# Nanobody swaps against a ribonuclease P protein

The target is the ribonuclease P protein component from Cyclobacterium.

Target sequence: MRNCKFSKDERLHSKKSIKELFDKGSSFFLYPFKVICLDQEAAAENQILVSVSKRKLRKAVHRNYIKRRVKEAYRLNKFLLEEPGVTKKLIALVYVSQELMGYHKIEPKVKKILQKIPKAKFPKNE

Starting nanobody, numbered sequentially along its chain: DVQLQESGGGLVQAGGSLRLSCAASGSDGDNFIGGWWRQAPGKEREFVARIILDEYTELADSVKGRFTISIDSAENTLALQMNRLKPEDTAVYYCFANFLGRYWGQGTQVTVSS

The predicted pose of the binder on its target:
Amino acid sequence: MRNCKFSKDERLHSKKSIKELFDKGSSFFLYPFKVICLDQEAAAENQILVSVSKRKLRKAVHRNYIKRRVKEAYRLNKFLLEEPGVTKKLIALVYVSQELMGYHKIEPKVKKILQKIPKAKFPKNE
Amino acid sequence: DVQLQESGGGLVQAGGSLRLSCAASGSDGDNFIGGWWRQAPGKEREFVARIILDEYTELADSVKGRFTISIDSAENTLALQMNRLKPEDTAVYYCFANFLGRYWGQGTQVTVSS
């Protein structure tokens, strides 16, 4: 059974961890997202930060609209990160489009991202 | 390409204030990491401040409590407010941005007289 809960422990909030992710992480781009990842040895959970560019979407209501849909897509598809031998990660999903995409556009993109992350090699957070 | 242009540098007496601004131009103005580095004559370039995702800030220990980094959403510019300036803050200040690549400005001179 897939666990679709999105707990507080799966949310990246620590300033220290965010700095390490952006200092040491590797990135790739899959429109409309820039994705930054860093491996976490011995971590219990993946941790994700969902951010929406204030420069692309200037109204907070629009950014929250996007954040909600990205988080929902993540919650329903995060099982894709669970492959044998795959290290837990710090992940940033940064939405960088001016388009106010509906869920039906966002979800396939998030799904593709989550499929790609376990197959890629990322620096380790030590 | 993204080009960065600094402004707001100049000469100021110790204890004074300056506000630096950095404007981005080009095809992609999205700024995941914006920041400021500085280089004094004969020294290596050193970190001053950064803002990640327009929200998470970090300041060098030497400037904590005196400098503030922010984004001006209306003008789409990165700002560095520098208060209680000291002669040791004298340097060329470079704007830095990390979009889908890494970009540096040409620098703006800040001179703090004693």

Every structure and every effect on binding described here is a computed prediction, not a measurement.

## Gly29Asp and Asp54Glu

With the starting nanobody as the reference, what follows from adding an acid to CDR1 and lengthening one in CDR2?

Predicted affinity holds about level, so the reference stays. The nanobody's Asp29 only grazes the target's Arg55 and Lys56. Glu54 rests against the target's Lys54 but gives up the salt bridge that Asp54 makes with target Arg55.

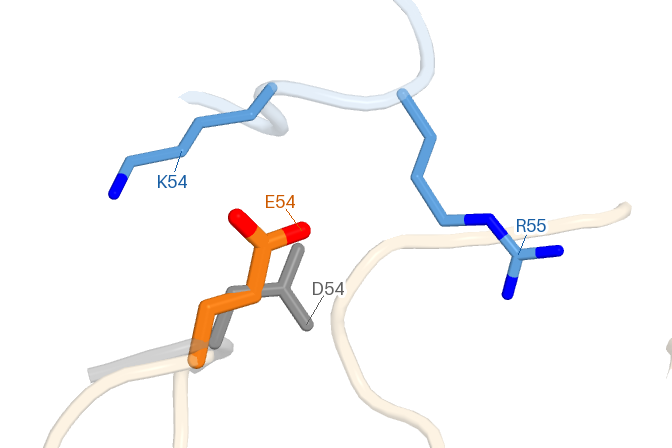
Asp54Glu beside target Lys54 and Arg55, with the old side chain gray, the new one orange and target residues blue. Dashes in these pictures mark polar contacts in a single prediction; the text goes by what most predictions agree on, which may be fewer bonds.

## Asn31Asp and Leu53Glu

How does the design fare with new acids in CDR1 and CDR2?

It scores far below the reference and has no reliable pose. In the reference, the nanobody's Asn31 lies against target Arg55, and Leu53 sits among the target's Phe22, Leu49, Ser51 and Val94. Burying a charge in that largely nonpolar patch is probably costly, though the swaps are not separated.

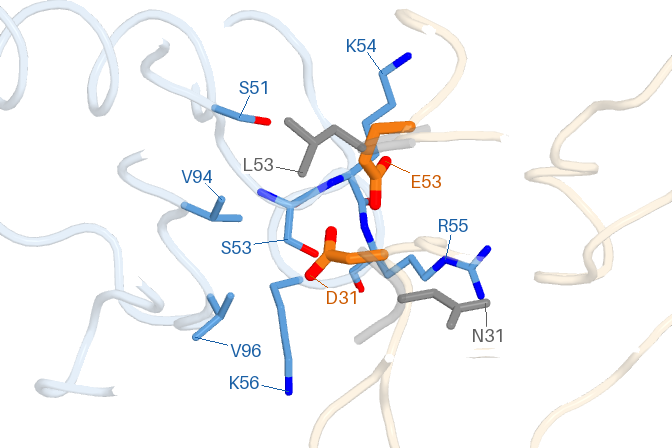
Leu53Glu and Asn31Asp laid onto the reference pose, near target Ser51, Arg55 and Val94.

## Asp30Glu, Asn31Met, Phe32Trp and Asp54Asn

What if three CDR1 side chains grow and a CDR2 acid becomes an amide?

Predicted affinity falls, and the placement becomes uncertain. The swaps put at risk nanobody Asp30's hydrogen bond to target Ser53 and Phe32's fit against target Lys34, Val94 and Val96. Neutral Asn54 also cannot form a salt bridge with target Arg55. Any of these could contribute.

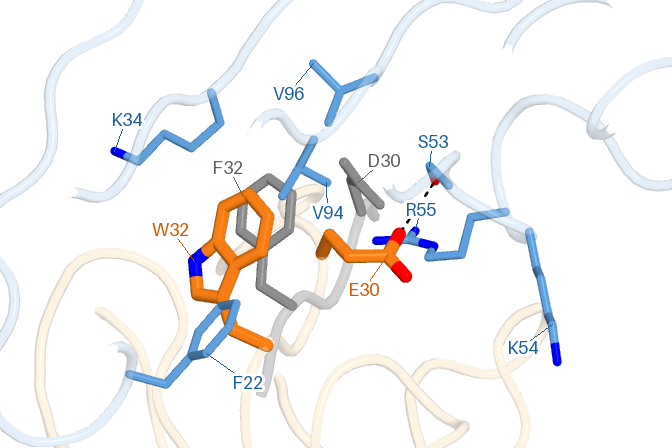
Phe32Trp and Asp30Glu with target Lys34, Ser53, Val94 and Val96.

## Phe32Asp, Asp54Glu, Tyr56Leu and Glu58Asp

What comes of replacing two aromatic rings and changing the length of two acids?

Predicted affinity rises, and this design becomes the reference. The nanobody's Asp32 trades phenylalanine's contacts with target Val94 and Val96 for contact with Phe22 and a salt bridge to Lys34. Glu54 bridges to target Arg55 and hydrogen-bonds to the backbone of Lys54.

Nanobody Leu56 touches target Lys15, Ile18 and Lys19, where tyrosine meets only Ile18, and Asp58 preserves the salt bridge to Lys19. The new charge pair at target Lys34 is a plausible benefit, but the four swaps share the credit.

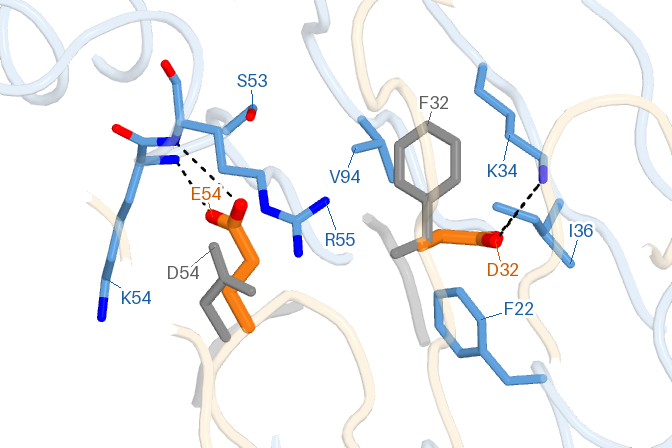
Phe32Asp and Asp54Glu with target Phe22, Lys34, Lys54 and Arg55.

## Asp32Glu and Ile52Tyr

What do a longer CDR1 acid and a CDR2 tyrosine do?

The design scores about even with the reference, which stays. The nanobody's Glu32 loses the bridge to target Lys34, and Leu53 loses contact with target Ser51 and Val94. Tyr52 keeps isoleucine's contacts with target Lys19 and Phe22 and adds a hydrogen bond to Asp23, while nanobody Glu55 gains a bridge to target Lys54. Gains and losses may cancel.

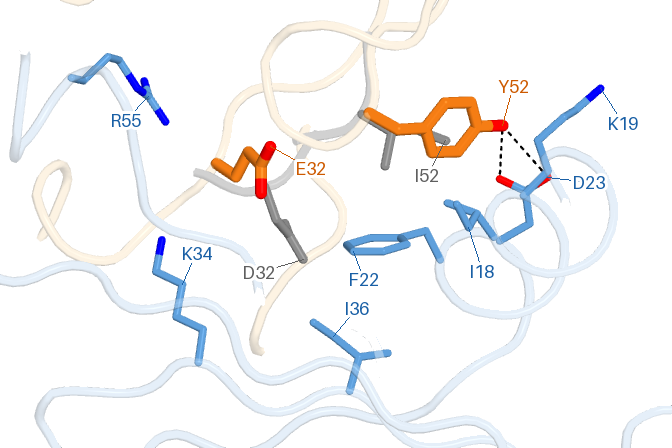
Ile52Tyr and Asp32Glu with target Lys19, Phe22, Asp23 and Lys34.

## Asp32Glu, Ile52Gln and Leu53Ser

And if that longer acid comes with two polar residues in CDR2?

Predicted affinity falls steeply, leaving no dependable pose. The nanobody's Ile52 and Leu53 both cover target Phe22 in the reference, and glutamine and serine are poor substitutes on a nonpolar surface. Glu32 also appears in the previous, level design, which points suspicion toward the CDR2 pair.

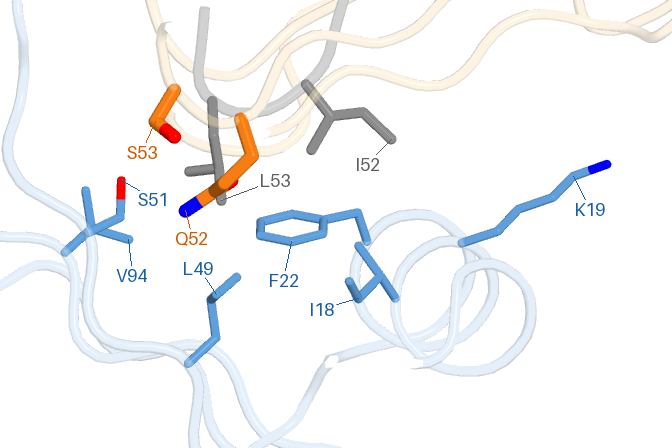
Ile52Gln and Leu53Ser with target Phe22, Leu49, Ser51 and Val94.

## Asp32Asn and Leu100Asn

How does asparagine serve in CDR1 and CDR3?

This design scores below the reference. The nanobody's Asn32 touches target Val94 but loses Phe22 and the bridge to Lys34. Asn100 still meets target Phe29, though an amide likely suits that ring less than leucine does. New bonds elsewhere, including nanobody Glu55's bridge to target Lys54, do not compensate.

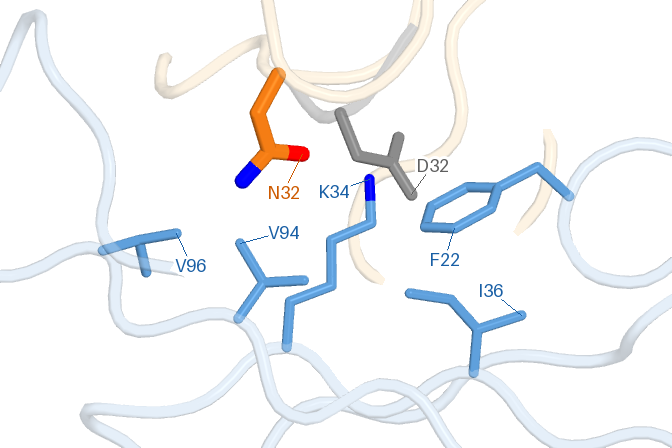
Asp32Asn with target Phe22, Lys34 and Val94.

## Asp32Asn, Ile52Asp, Glu54Val and Phe99Leu

What happens when two acids go, another arrives and a CDR3 ring becomes leucine?

Predicted affinity falls sharply, and the model cannot place the nanobody with confidence. The swaps remove the partners of target Lys34 and Arg55 and put a charge where nanobody Ile52 covers target Phe22. They also alter Phe99, whose backbone hydrogen-bonds to target Lys34. No single cause can be picked out.

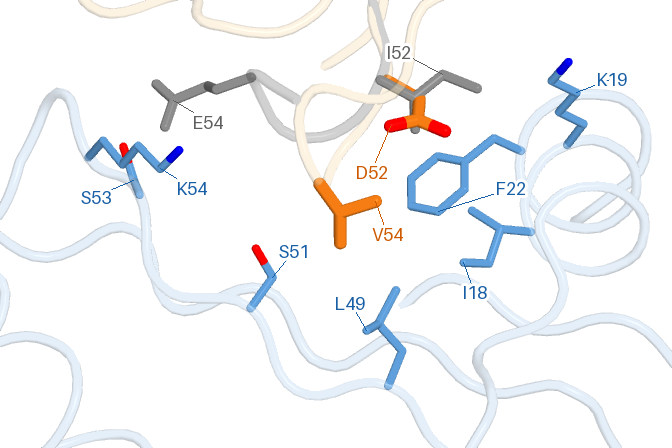
Glu54Val and Ile52Asp laid onto the reference pose, near target Lys19, Phe22 and Lys54.

## Gly34Ile and Asn98Ser

What is the effect of a larger residue in CDR1 and a smaller one in CDR3?

The design scores above the reference and replaces it. Nanobody position 34 has no lasting target contact as either residue, and Ser98, like asparagine, only brushes target Lys34. However, nanobody Phe99 now settles against target Lys34 and Val96, while Leu56 and the framework shed some contacts. The benefit may be indirect, through loop shape.

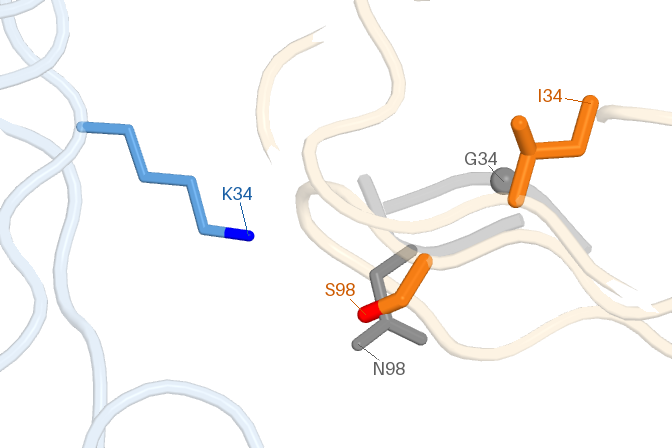
Asn98Ser and Gly34Ile with target Lys34.

## Asp32Tyr and Phe99Ile

What if CDR1 gains a ring and CDR3 loses one?

Predicted affinity falls. The nanobody's Tyr32 still lies against target Phe22 and Lys34 but cannot make the salt bridge. Ile99 hardly reaches target Lys34, losing phenylalanine's backbone hydrogen bond there and its contact with Val96. Both swaps appear to loosen the hold on the same lysine.

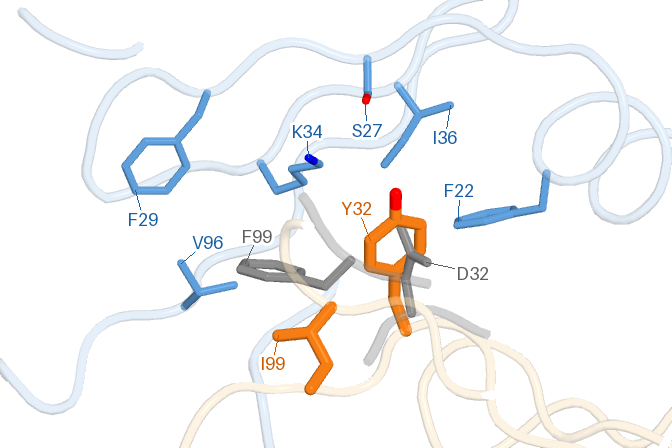
Asp32Tyr and Phe99Ile with target Phe22, Lys34 and Val96.

## Asp32Met, Arg50Asn, Leu56Trp and Asp58Trp

How does the nanobody do with three charges removed and two tryptophans added?

It scores below the reference, in a shifted pose. The nanobody's Met32, Asn50 and Trp58 give up salt bridges to target Lys34, Asp23 and Lys19, respectively. Trp58 spreads over target Lys15, Lys16 and Lys19, while Trp56 retains only Ile18. Nanobody Asp28 picks up target Lys34, but that and the added bulk apparently cannot replace the lost pairs.

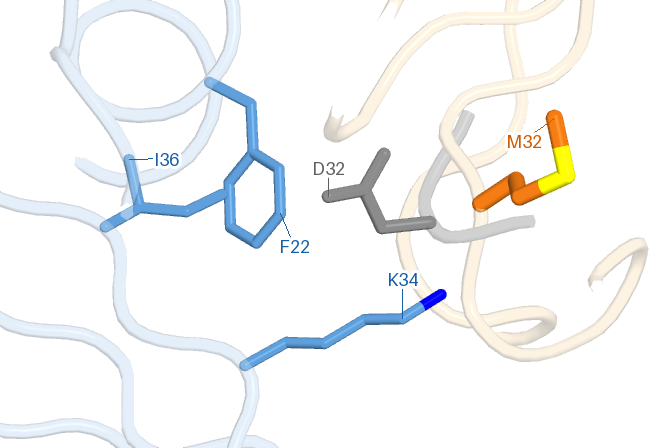
Asp32Met with target Phe22, Lys34 and Ile36.

## Asp32Tyr, Asp58Glu, Ser98Asp and Gly101Ser

Where do a CDR1 tyrosine, a longer CDR2 acid and two CDR3 swaps lead?

Predicted affinity falls. The nanobody's Tyr32 keeps only target Phe22, and Glu58 touches target Lys19 without a salt bridge. Glutamate does form that bridge in the starting design, so length alone is not the explanation. Nanobody Asp98 and Ser101 find no stable target partner.

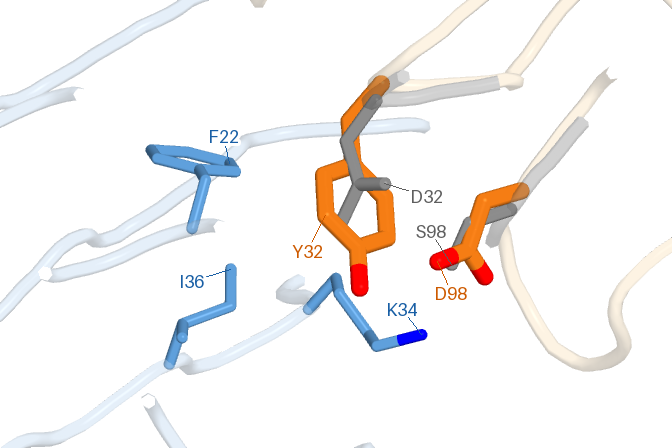
Asp32Tyr and Ser98Asp with target Phe22 and Lys34.

## Gly29Arg, Leu53Tyr, Leu56Phe and Asp58Trp

What do an arginine in CDR1 and three aromatic residues in CDR2 bring?

The design scores well below the reference, with no trustworthy pose. The nanobody's Tyr53 may be too large for leucine's site by target Leu49 and Val94, and Phe56 adds bulk near target Ile18. Arg29 brings positive charge toward target Arg55, while Trp58 removes the acid facing target Lys19. These remain untested explanations.

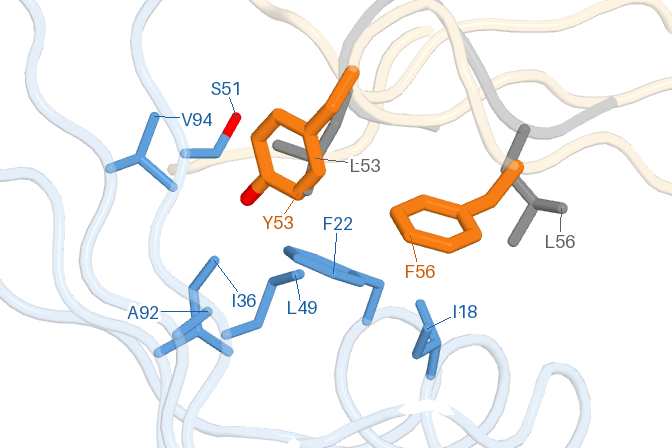
Leu53Tyr and Leu56Phe with target Ile18, Phe22, Leu49 and Val94.

## Ile33Phe and Ser98Trp

How do added rings in CDR1 and CDR3 fare?

Predicted affinity falls. The nanobody's Phe33 only skims target Phe22, which isoleucine sits against, and Trp98 now contacts that ring. One contact replaces another, so the contacts do not clearly explain the decline.

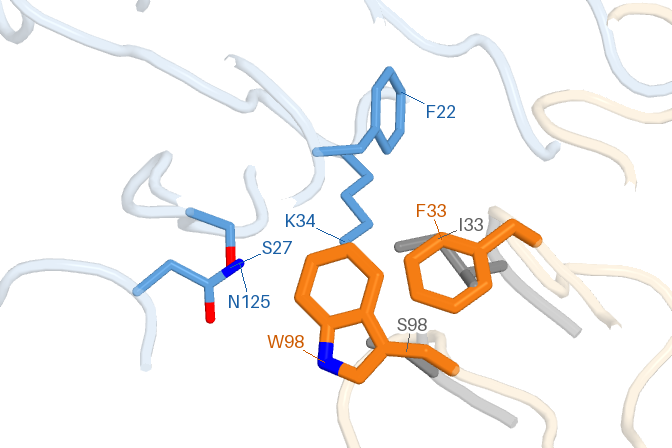
Ser98Trp and Ile33Phe with target Phe22 and Lys34.

## Asn31Phe and Ile33Asp

What results from placing a ring and an acid in CDR1?

Predicted affinity rises, giving a new reference. The nanobody's Phe31 loses asparagine's faint contact with target Arg55, and Asp33 scarcely meets target Phe22. The gains are in CDR3, where Phe99 adds target Phe29 and Leu100 adds target Lys34. The swaps may help that loop seat itself, since their own contacts do not account for the result.

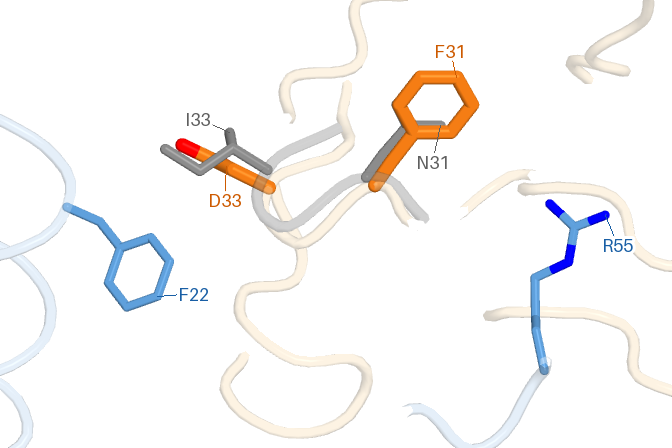
Ile33Asp and Asn31Phe with target Phe22 and Arg55.

## Asp30Tyr, Asp32Leu, Ile52Phe and Leu100Tyr

What if two CDR1 acids become uncharged and the other loops each gain a ring?

The design scores far below the reference. The nanobody's Tyr30 lies against target Ser53, Val94 and Val96, and Leu32 against target Phe22, Lys34, Ile36 and Val94, but the salt bridges to Lys56 and Lys34 are gone. Phe52 keeps isoleucine's partners, while Tyr100 loses target Lys34. Broader nonpolar contact seems a poor exchange for charge pairing here.

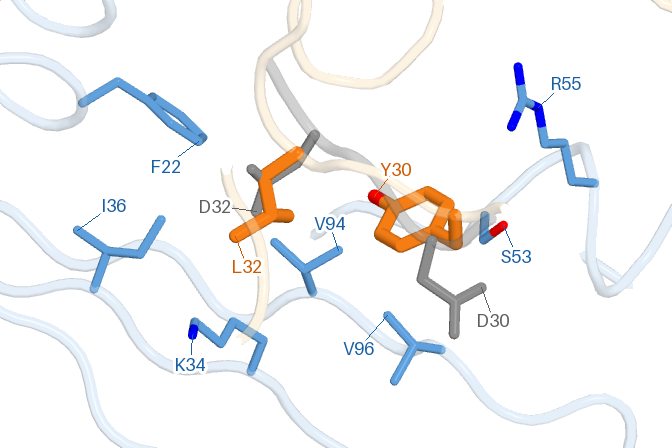
Asp32Leu and Asp30Tyr with target Phe22, Lys34, Val94 and Val96.

## Gly29Asp, Glu54Asp and Thr57Ile

What follows from a new CDR1 acid, a shorter CDR2 acid and an isoleucine?

Predicted affinity rises, and this design takes over as the reference. The nanobody's Asp54 forms a salt bridge with target Arg55, whereas Glu54 in the preceding reference engages only target Lys54. Asp29 loses glycine's backbone hydrogen bond to target Arg55, and Ile57 lightly touches target Lys19. The restored bridge may help, but it is not isolated, and glutamate can also form it.

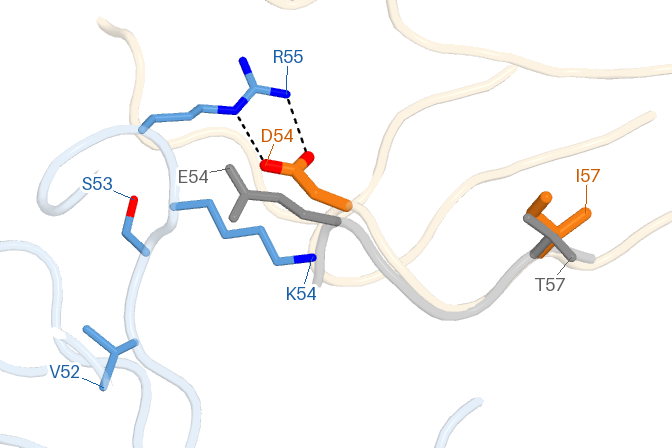
Glu54Asp and Thr57Ile with target Ser53, Lys54 and Arg55.

## The resulting nanobody

This last design is the best overall, scoring far above the start with a confidently predicted interface. It carries Gly29Asp, Asn31Phe, Phe32Asp, Ile33Asp, Gly34Ile, Tyr56Leu, Thr57Ile, Glu58Asp and Asn98Ser, with position 54 back at aspartate.

Final sequence: DVQLQESGGGLVQAGGSLRLSCAASGSDDDFDDIGWWRQAPGKEREFVARIILDELIDLADSVKGRFTISIDSAENTLALQMNRLKPEDTAVYYCFASFLGRYWGQGTQVTVSS

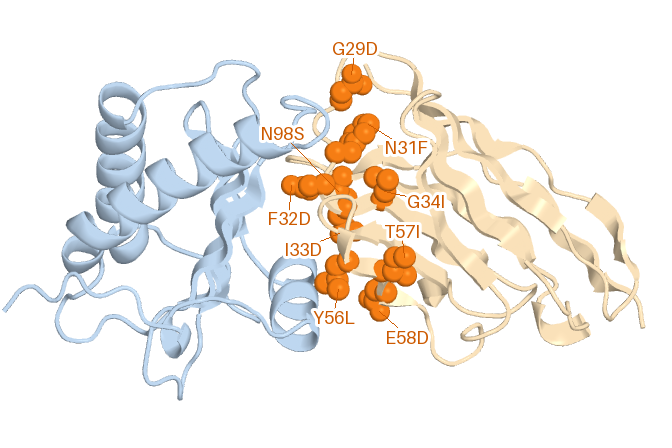
The final complex, with the target pale blue, the nanobody pale orange and side chains that differ from the start as orange spheres.

## What this target wants from a binder

The predictions favor a nonpolar center bordered by salt bridges. At the center, nanobody Leu53 fits against target Phe22, Leu49, Ser51 and Val94, and every design replacing it scores far lower, though always with other swaps. Beside it, position 52 suits isoleucine, with tyrosine tolerated in one design. Leu56 covers target Lys15 and Ile18, while Phe99 and Leu100 cover target Phe29 and Lys34.

Around these, the predictions favor aspartates at nanobody positions 30, 32, 54 and 58, paired with target Lys56, Lys34, Arg55 and Lys19, respectively, plus nanobody Arg50 opposite target Asp23. Swaps with little direct contact, at nanobody positions 31, 33, 34 and 98, are also worth exploring, since they accompany closer CDR3 contact.

The predictions disfavor trading those acids for uncharged bulk, putting polar or aromatic residues at position 53, and replacing Phe99 or Leu100. Touching more of this target does not by itself raise predicted affinity.